Client: The site that interests me on this DUF86 domain-containing protein features a loop isoleucine, which my 63-residue minibinder meets with its first and fourth helices.

Target: MYFVDREELTLKLAYINQLSQVLEESEGYALERIAHMLIESVVDVGNMIIDGFIMRDPGSYKDVLDILEMEQVIPAQDAQMMRNTLYLRQWFVRDYININHNEVKRVFMENIASYKQFKANVDAFIENELGPVSAFGKGGKVEEV

Starting binder: QLSKEDVLSYFHYLLSEYEESKSKKIKNFYRNLLRNPDFIKILKSKLKEKLYQRIMEKINEAQ

Here is the predicted structure of the unmutated complex.
């Protein structure tokens, strides 16, 4: 058993990166889905890192981001930018009948750099703690002869 | 040669087997592996101090 499911981690980081690239061009229900999944996927990866590195247990989505900041998985600026988007989750999950899409776009575009940097920050943290990922490993598969 | 990832992953394996075991005999076996002095020396030598201390807290909680 590995300290983290490397395949799941790789897939979710790629997913976050892909969603962050297309958010600006998205509208309507696609925008809702992309914004919602950016929040959920970052928190999911955050929980994977927290468990794998035996960090304290989070009590909320905000607490996941607070832990990632305190443990220097992400910079303080990025943690704050992500926290600025968290209140929108309530809209996507509970108050979804008349979501203000202009406000969703505005808030995410103001903070999107944090989501675009997340994969690189997580990859750098793991490398700093555990050393380089093998070229023969998984996730970041490289052809080798 | 053991990588840092291998050492951390082996700790998670041993702890998972300890926590999931329903037999006292098997549970004690994994607790003893977790507390093996040679393993603890490897953890300390390979992993950063903060991570090592958190691992030791988990090992000490495995009563």

Consultant: That is target I54, contacted by binder F11, R54, I55 and K58. Nearby, the target offers nonpolar F3, F53 and L130, and charged R6, E71 and E129. Every structure and binding effect we discuss is a computational prediction, not a measurement.

Client: Does L8D+F11D+Y13L+S16E make the binder stickier? Its L8 rests on target F3 and L130, F11 on I54 and S16 on M1, which Y13 grazes.

Consultant: No, far less sticky by prediction. No reliable pose emerges, plausibly because the aspartates put charge against greasy surfaces.

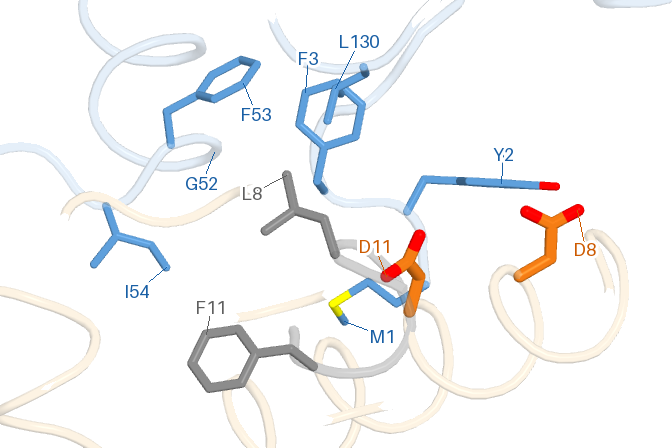
L8D+F11D overlaid on the earlier pose, with old side chains gray, new ones orange, and target residues including F3, I54 and L130 blue. Dashes in these pictures mark polar contacts in a single prediction; the text goes by what most predictions agree on, which may be fewer bonds.

Client: Is the effect of L8M+K48R+L51I+I55L on affinity positive, negative, or null? Besides L8, this changes binder loop residue K48, which bonds to target N128 and E129, and helix 4's L51 and I55, on target F53 and I54.

Consultant: Strongly negative, as modelled. M8 loses target L130, R48 loses N128, and binder S9 drops its hydrogen bond to target F3, while I51 and L55 keep their partners. Similar chemistry apparently cannot stand in for shape.

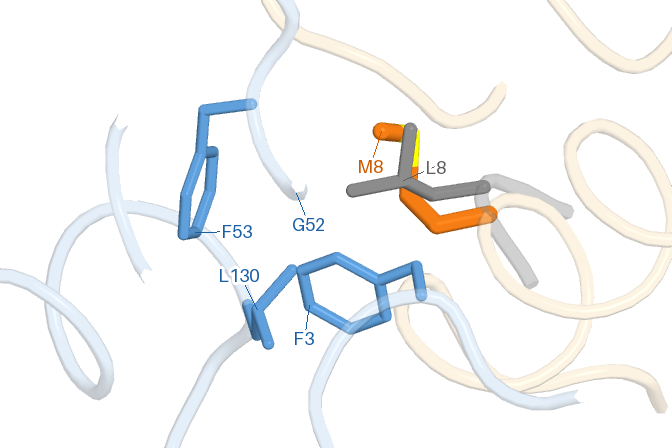
L8M beside target F3, F53 and L130.

Client: True or false: Q1N+F29Y would boost affinity. Neither the binder's first residue nor F29, in helix 2, steadily contacts the target.

Consultant: True, predicted affinity goes up, and this design becomes the running best, the base for what follows. Neither new residue engages the target, so contacts leave the gain unexplained.

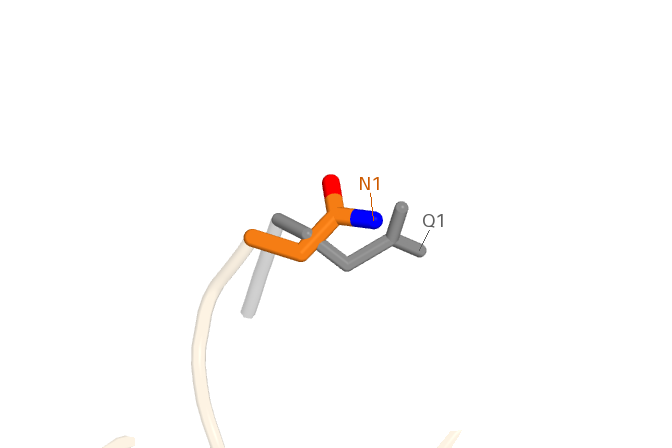
Q1N, with no target residue near enough to draw.

Client: Does E5L+I55S make it stickier? Binder E5, in helix 1, lies against target F3 and L130 and salt-bridges R6; I55 touches target I54.

Consultant: No, it is predicted to be much less sticky, with no dependable pose. Leucine cannot pair with arginine, and serine offers little nonpolar surface; either could be responsible.

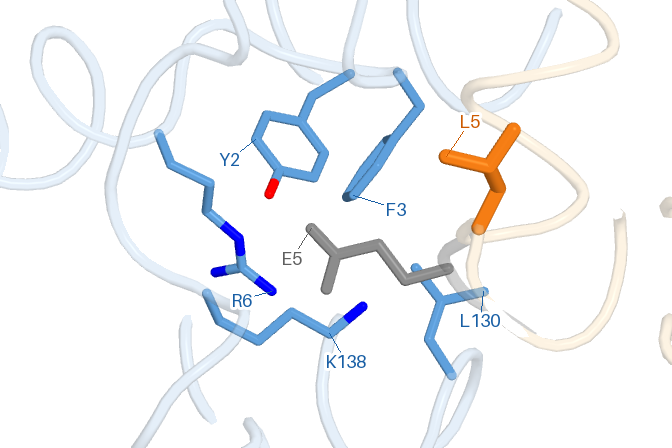
E5L overlaid on the earlier pose, near target F3, R6 and L130.

Client: Is S9N+Y29F+L47F+A62L positive, negative, or null? Binder S9 touches target Y2 and hydrogen-bonds to F3's backbone, loop residue L47 brushes target L130, and the others lack steady contacts.

Consultant: Null: computed affinity is about level, so the running best stays. N9 preserves serine's contacts. Binder L8 gains target F53 and H12 gains I54, but K48 loses its salt bridge and I55 its packing, so the shifts may cancel.

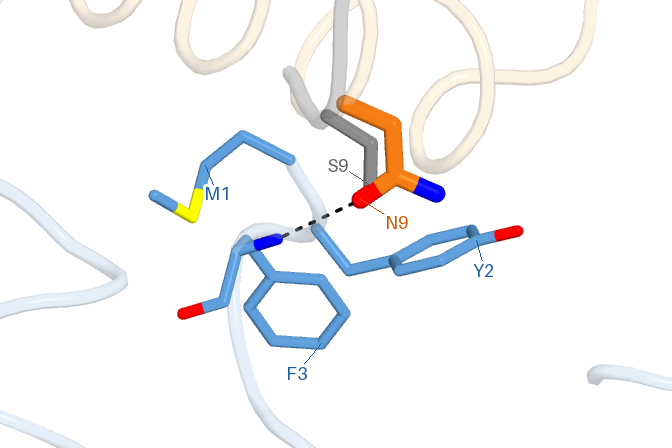
S9N beside target M1, Y2 and F3.

Client: True or false: E17F+K48A would raise affinity. Binder E17, in helix 1, has no steady partner; K48 bonds to target N128's backbone and pairs with E129.

Consultant: False; predicted affinity goes down. Neither new residue holds onto the target. Losing lysine's reach and charge is the likelier cause, though E17F may contribute.

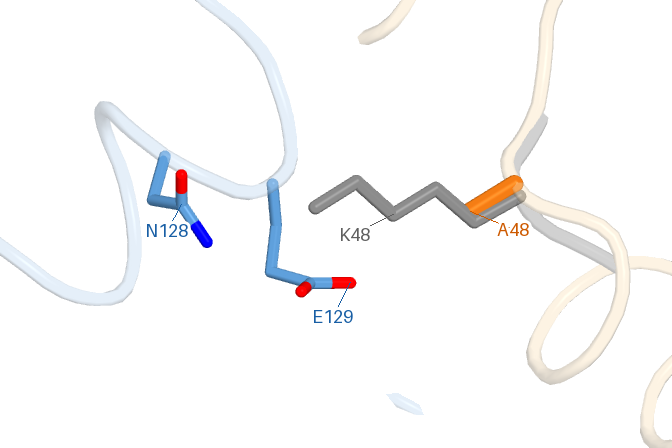
K48A beside target N128 and E129.

Client: Is the binder stickier with E5I+R54I? Its E5 pairs with target R6. Its R54, in helix 4, pairs with target E71, bonds to F53's backbone and lies across I54 and M55.

Consultant: No, far less sticky in the prediction, which finds no convincing pose. Isoleucine can form neither salt bridge, which probably matters.

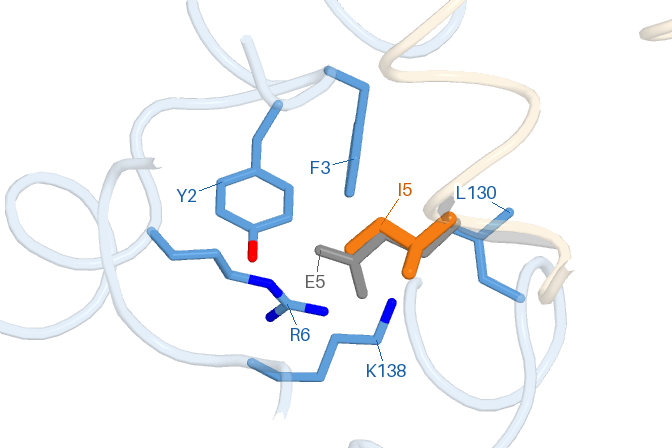
E5I overlaid on the earlier pose, near target F3, R6 and L130.

Client: What is the effect of K48I+R54N, replacing the binder's partners for target E129 and E71?

Consultant: Sharply negative for modelled affinity, and the placement becomes uncertain. The target's glutamates likely favor long, positive side chains, and neither replacement is one.

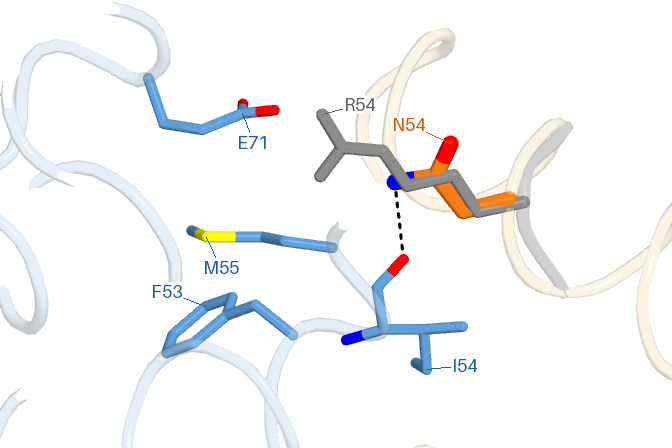
R54N beside target F53, I54, M55 and E71.

Client: True or false: S3A+K4L+K50R+R54Q would boost affinity. Binder S3 has no steady contact, K4 leans on target L130, and K50 and R54 both pair with target E71.

Consultant: False; expected affinity falls steeply, without a settled pose. Glutamine lacks arginine's charge and length, a reasonable suspect, but the other mutations cloud the picture.

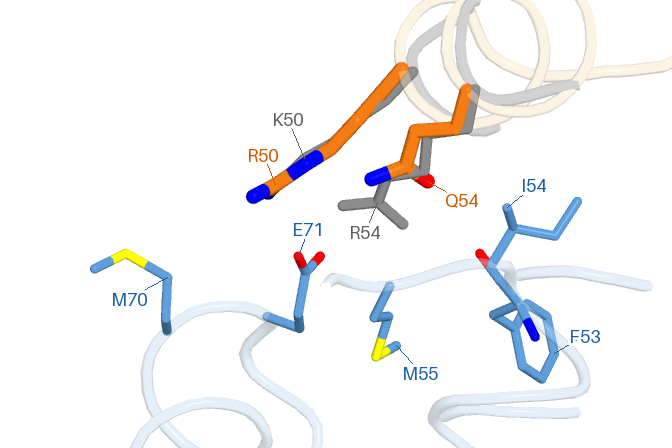
K50R+R54Q overlaid on the earlier pose, near target I54, M55 and E71.

Client: Does S9F+R54H add stickiness? Binder S9 and R54 both hydrogen-bond to the target's backbone, at F3 and F53 respectively.

Consultant: No, predicted stickiness drops a long way. Both backbone bonds vanish. F9 rests on target M1 and Y2, while H54 keeps target I54 but offers E71 only a hydrogen bond. Binder E5 and L8 also leave target L130, suggesting that helix 1 shifts.

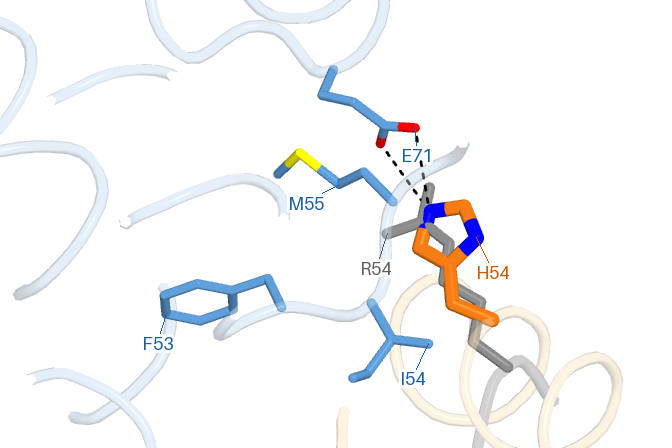
R54H beside target F53, I54, M55 and E71.

Client: Positive, negative, or null for S9N+L47E? Binder S9 meets target Y2 and F3, and L47 only skims L130.

Consultant: Heavily negative by computation, with no trustworthy pose. Since S9N is tolerated in an earlier design, suspicion falls on L47E. A charge may sit badly near the target's leucine or disturb the binder's loop.

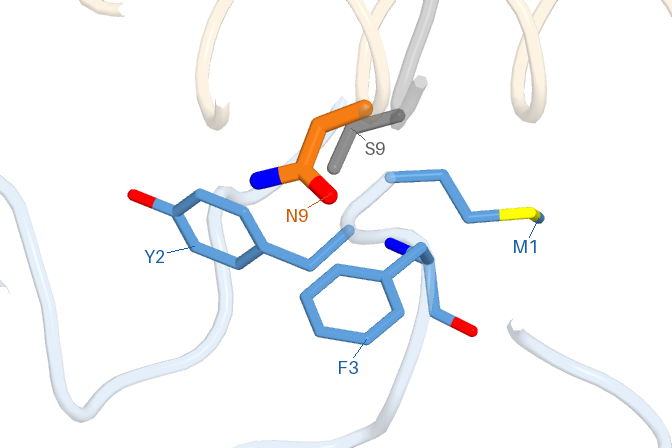
S9N overlaid on the earlier pose, near target M1, Y2 and F3.

Client: True or false: Y10R+K48P+L51Y+R54L would improve affinity. Binder Y10 grazes target M1, L51 sits on F53, and K48 and R54 pair with the target's glutamates.

Consultant: False; modelled affinity plunges, and no clear pose remains. Neither salt bridge can survive these mutations, while proline may strain the loop and tyrosine may crowd target F53.

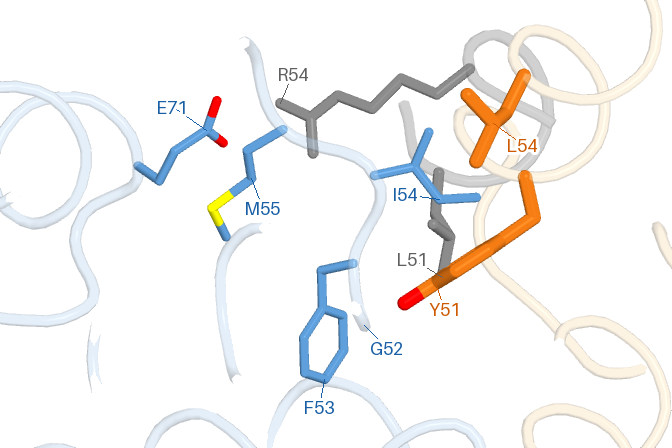
L51Y+R54L overlaid on the earlier pose, near target F53, I54 and E71.

Client: Does K48N+R54L make it stickier? Here only the binder's partners for target E129 and E71 change.

Consultant: No, the prediction is far less sticky, with the pose unresolved. Asparagine can hydrogen-bond and leucine can pack, but that seems insufficient without the original charge and reach.

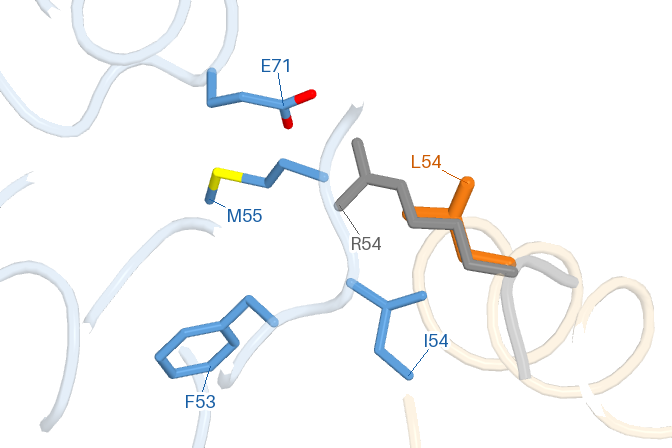
R54L overlaid on the earlier pose, near target I54, M55 and E71.

Client: Which way does E5S+H12Y+L47N+R54K move affinity? Binder H12, in helix 1, touches target F3 and bonds to G52's backbone. E5 and R54 pair with target R6 and E71, and L47 brushes L130.

Consultant: The predicted effect is very negative, leaving no reliable pose. Keeping a positive charge at binder position 54 does not protect this design, though any of its mutations could be at fault.

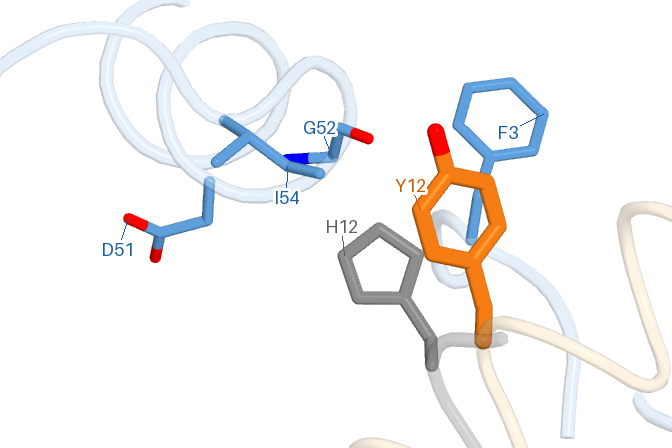
H12Y overlaid on the earlier pose, near target F3, G52 and I54.

Client: True or false: L8F+H12F would boost affinity. Both binder residues touch target F3, with L8 also on L130 and H12 bonded to G52.

Consultant: False; computed affinity goes far down. F8 adds target G52 and F53, and F12 adds I54, yet the G52 hydrogen bond disappears, as do binder S9's backbone bond and I55's packing. Extra nonpolar contact apparently cannot repay those losses.

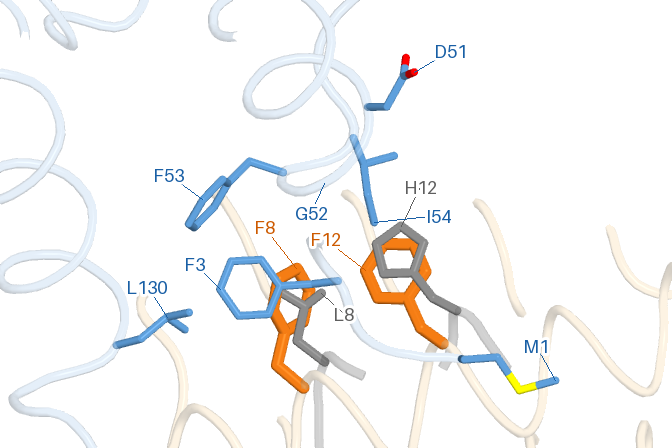
L8F+H12F among target F3, G52, F53, I54 and L130.

Client: Is K4E+Y13M any stickier? In the running best, these helix 1 residues lie against target L130 and M1 respectively.

Consultant: No, much less sticky, as predicted. E4 still meets target L130, but binder E5 loses it, and M13 hardly reaches target M1. Repulsion between E4 and target E129 could contribute, as could losing the tyrosine ring.

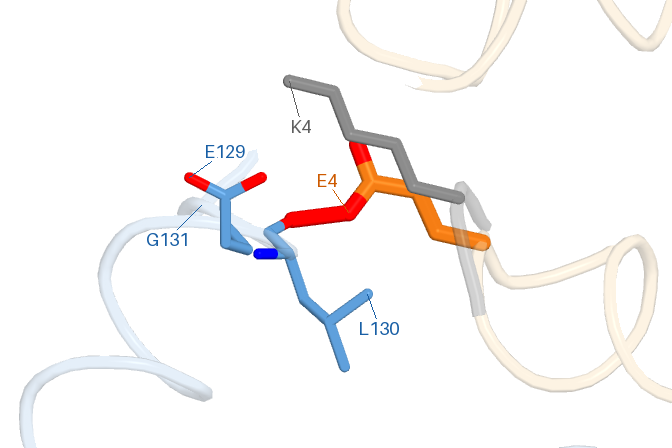
K4E beside target E129, L130 and G131.

Client: Is the effect of E5K+Y10H+F11L+L51I positive, negative, or null? Binder E5 pairs with target R6, Y10 skims M1, F11 covers I54 and L51 meets F53.

Consultant: Negative, by a large predicted margin, with no credible pose. Lysine would face the target's positive R6, and the reshaped nonpolar side chains may fit less snugly.

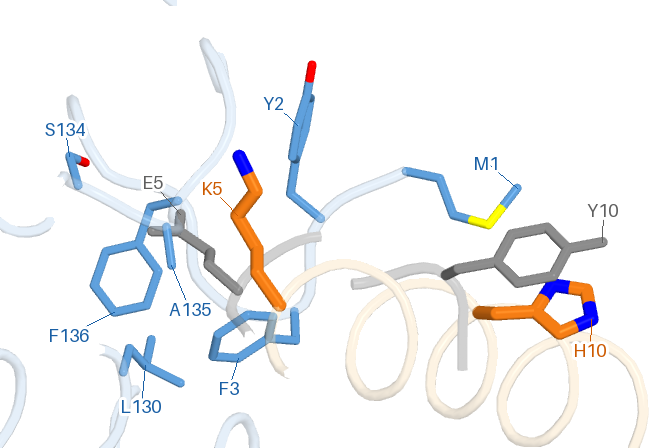
E5K+Y10H near target M1, Y2, F3 and L130.

Client: True or false: S9M+S16Q+K48Q+R54S would raise affinity. Binder S16 touches target M1, while S9, K48 and R54 bond to the target's backbone at F3, N128 and F53.

Consultant: False; expected affinity drops sharply, and the binder has no definite placement. Removing both positive side chains is again a plausible cause, although the serine mutations may add to it.

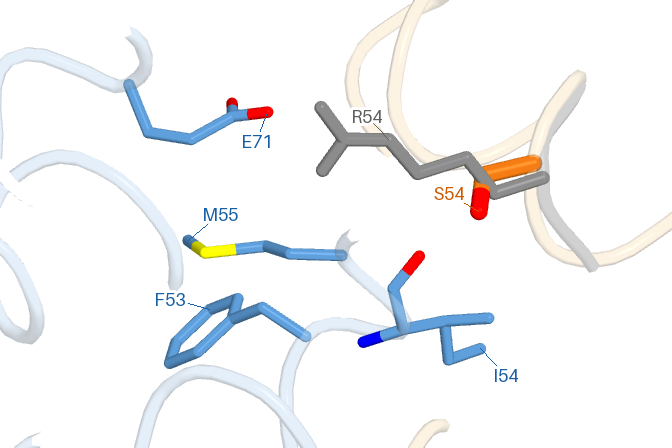
R54S overlaid on the earlier pose, near target F53, I54 and E71.

Client: Does S9N+L14Y+K41A+Y52F make the binder stickier? Its S9 contacts target Y2 and F3; the others, in helices 1, 3 and 4, have no steady target partner.

Consultant: Yes, predicted to be stickier, and it becomes the running best. N9 keeps the packing and backbone bond, and the others still make no steady contact. The gain has no evident source in these contacts; an effect on the binder's own fold is possible.

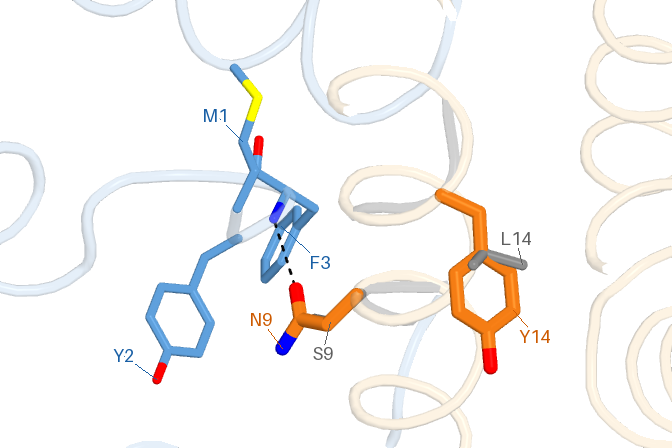
S9N+L14Y with target M1, Y2 and F3.

Client: Which design is best overall?

Consultant: That one, carrying Q1N+S9N+L14Y+F29Y+K41A+Y52F. Its predicted binding is far better than the starting design's, with a confidently modelled interface that also pairs binder D6 with target K141.

Final binder: NLSKEDVLNYFHYYLSEYEESKSKKIKNYYRNLLRNPDFIAILKSKLKEKLFQRIMEKINEAQ

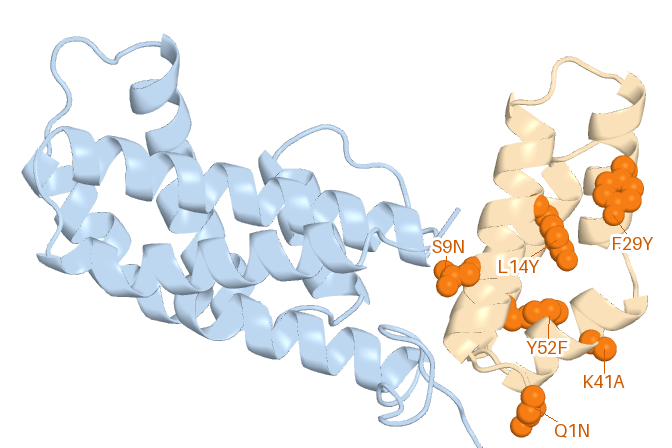
The final complex, with the target pale blue, the binder pale orange and side chains that differ from the start as orange spheres.

Client: So what does this target want from a binder?

Consultant: The predictions favor a fitted nonpolar center: binder L8 against target F3 and L130, L51 against F53, and F11 and I55 around I54. They favor complementary charges around it: glutamate at binder position 5 for target R6, lysine at 48 for E129, and lysine at 50 with arginine at 54 for E71. They also favor hydrogen bonds to the target's backbone, from serine or asparagine at binder position 9 and from H12, K48 and R54.

They argue against replacing binder E5, K48 or R54, putting acidic residues beside the nonpolar patch, and trading backbone bonds for aromatic bulk. Because the mutations come in groups, each residue's role remains an inference, but the improved designs preserve this interface and change mostly residues away from it.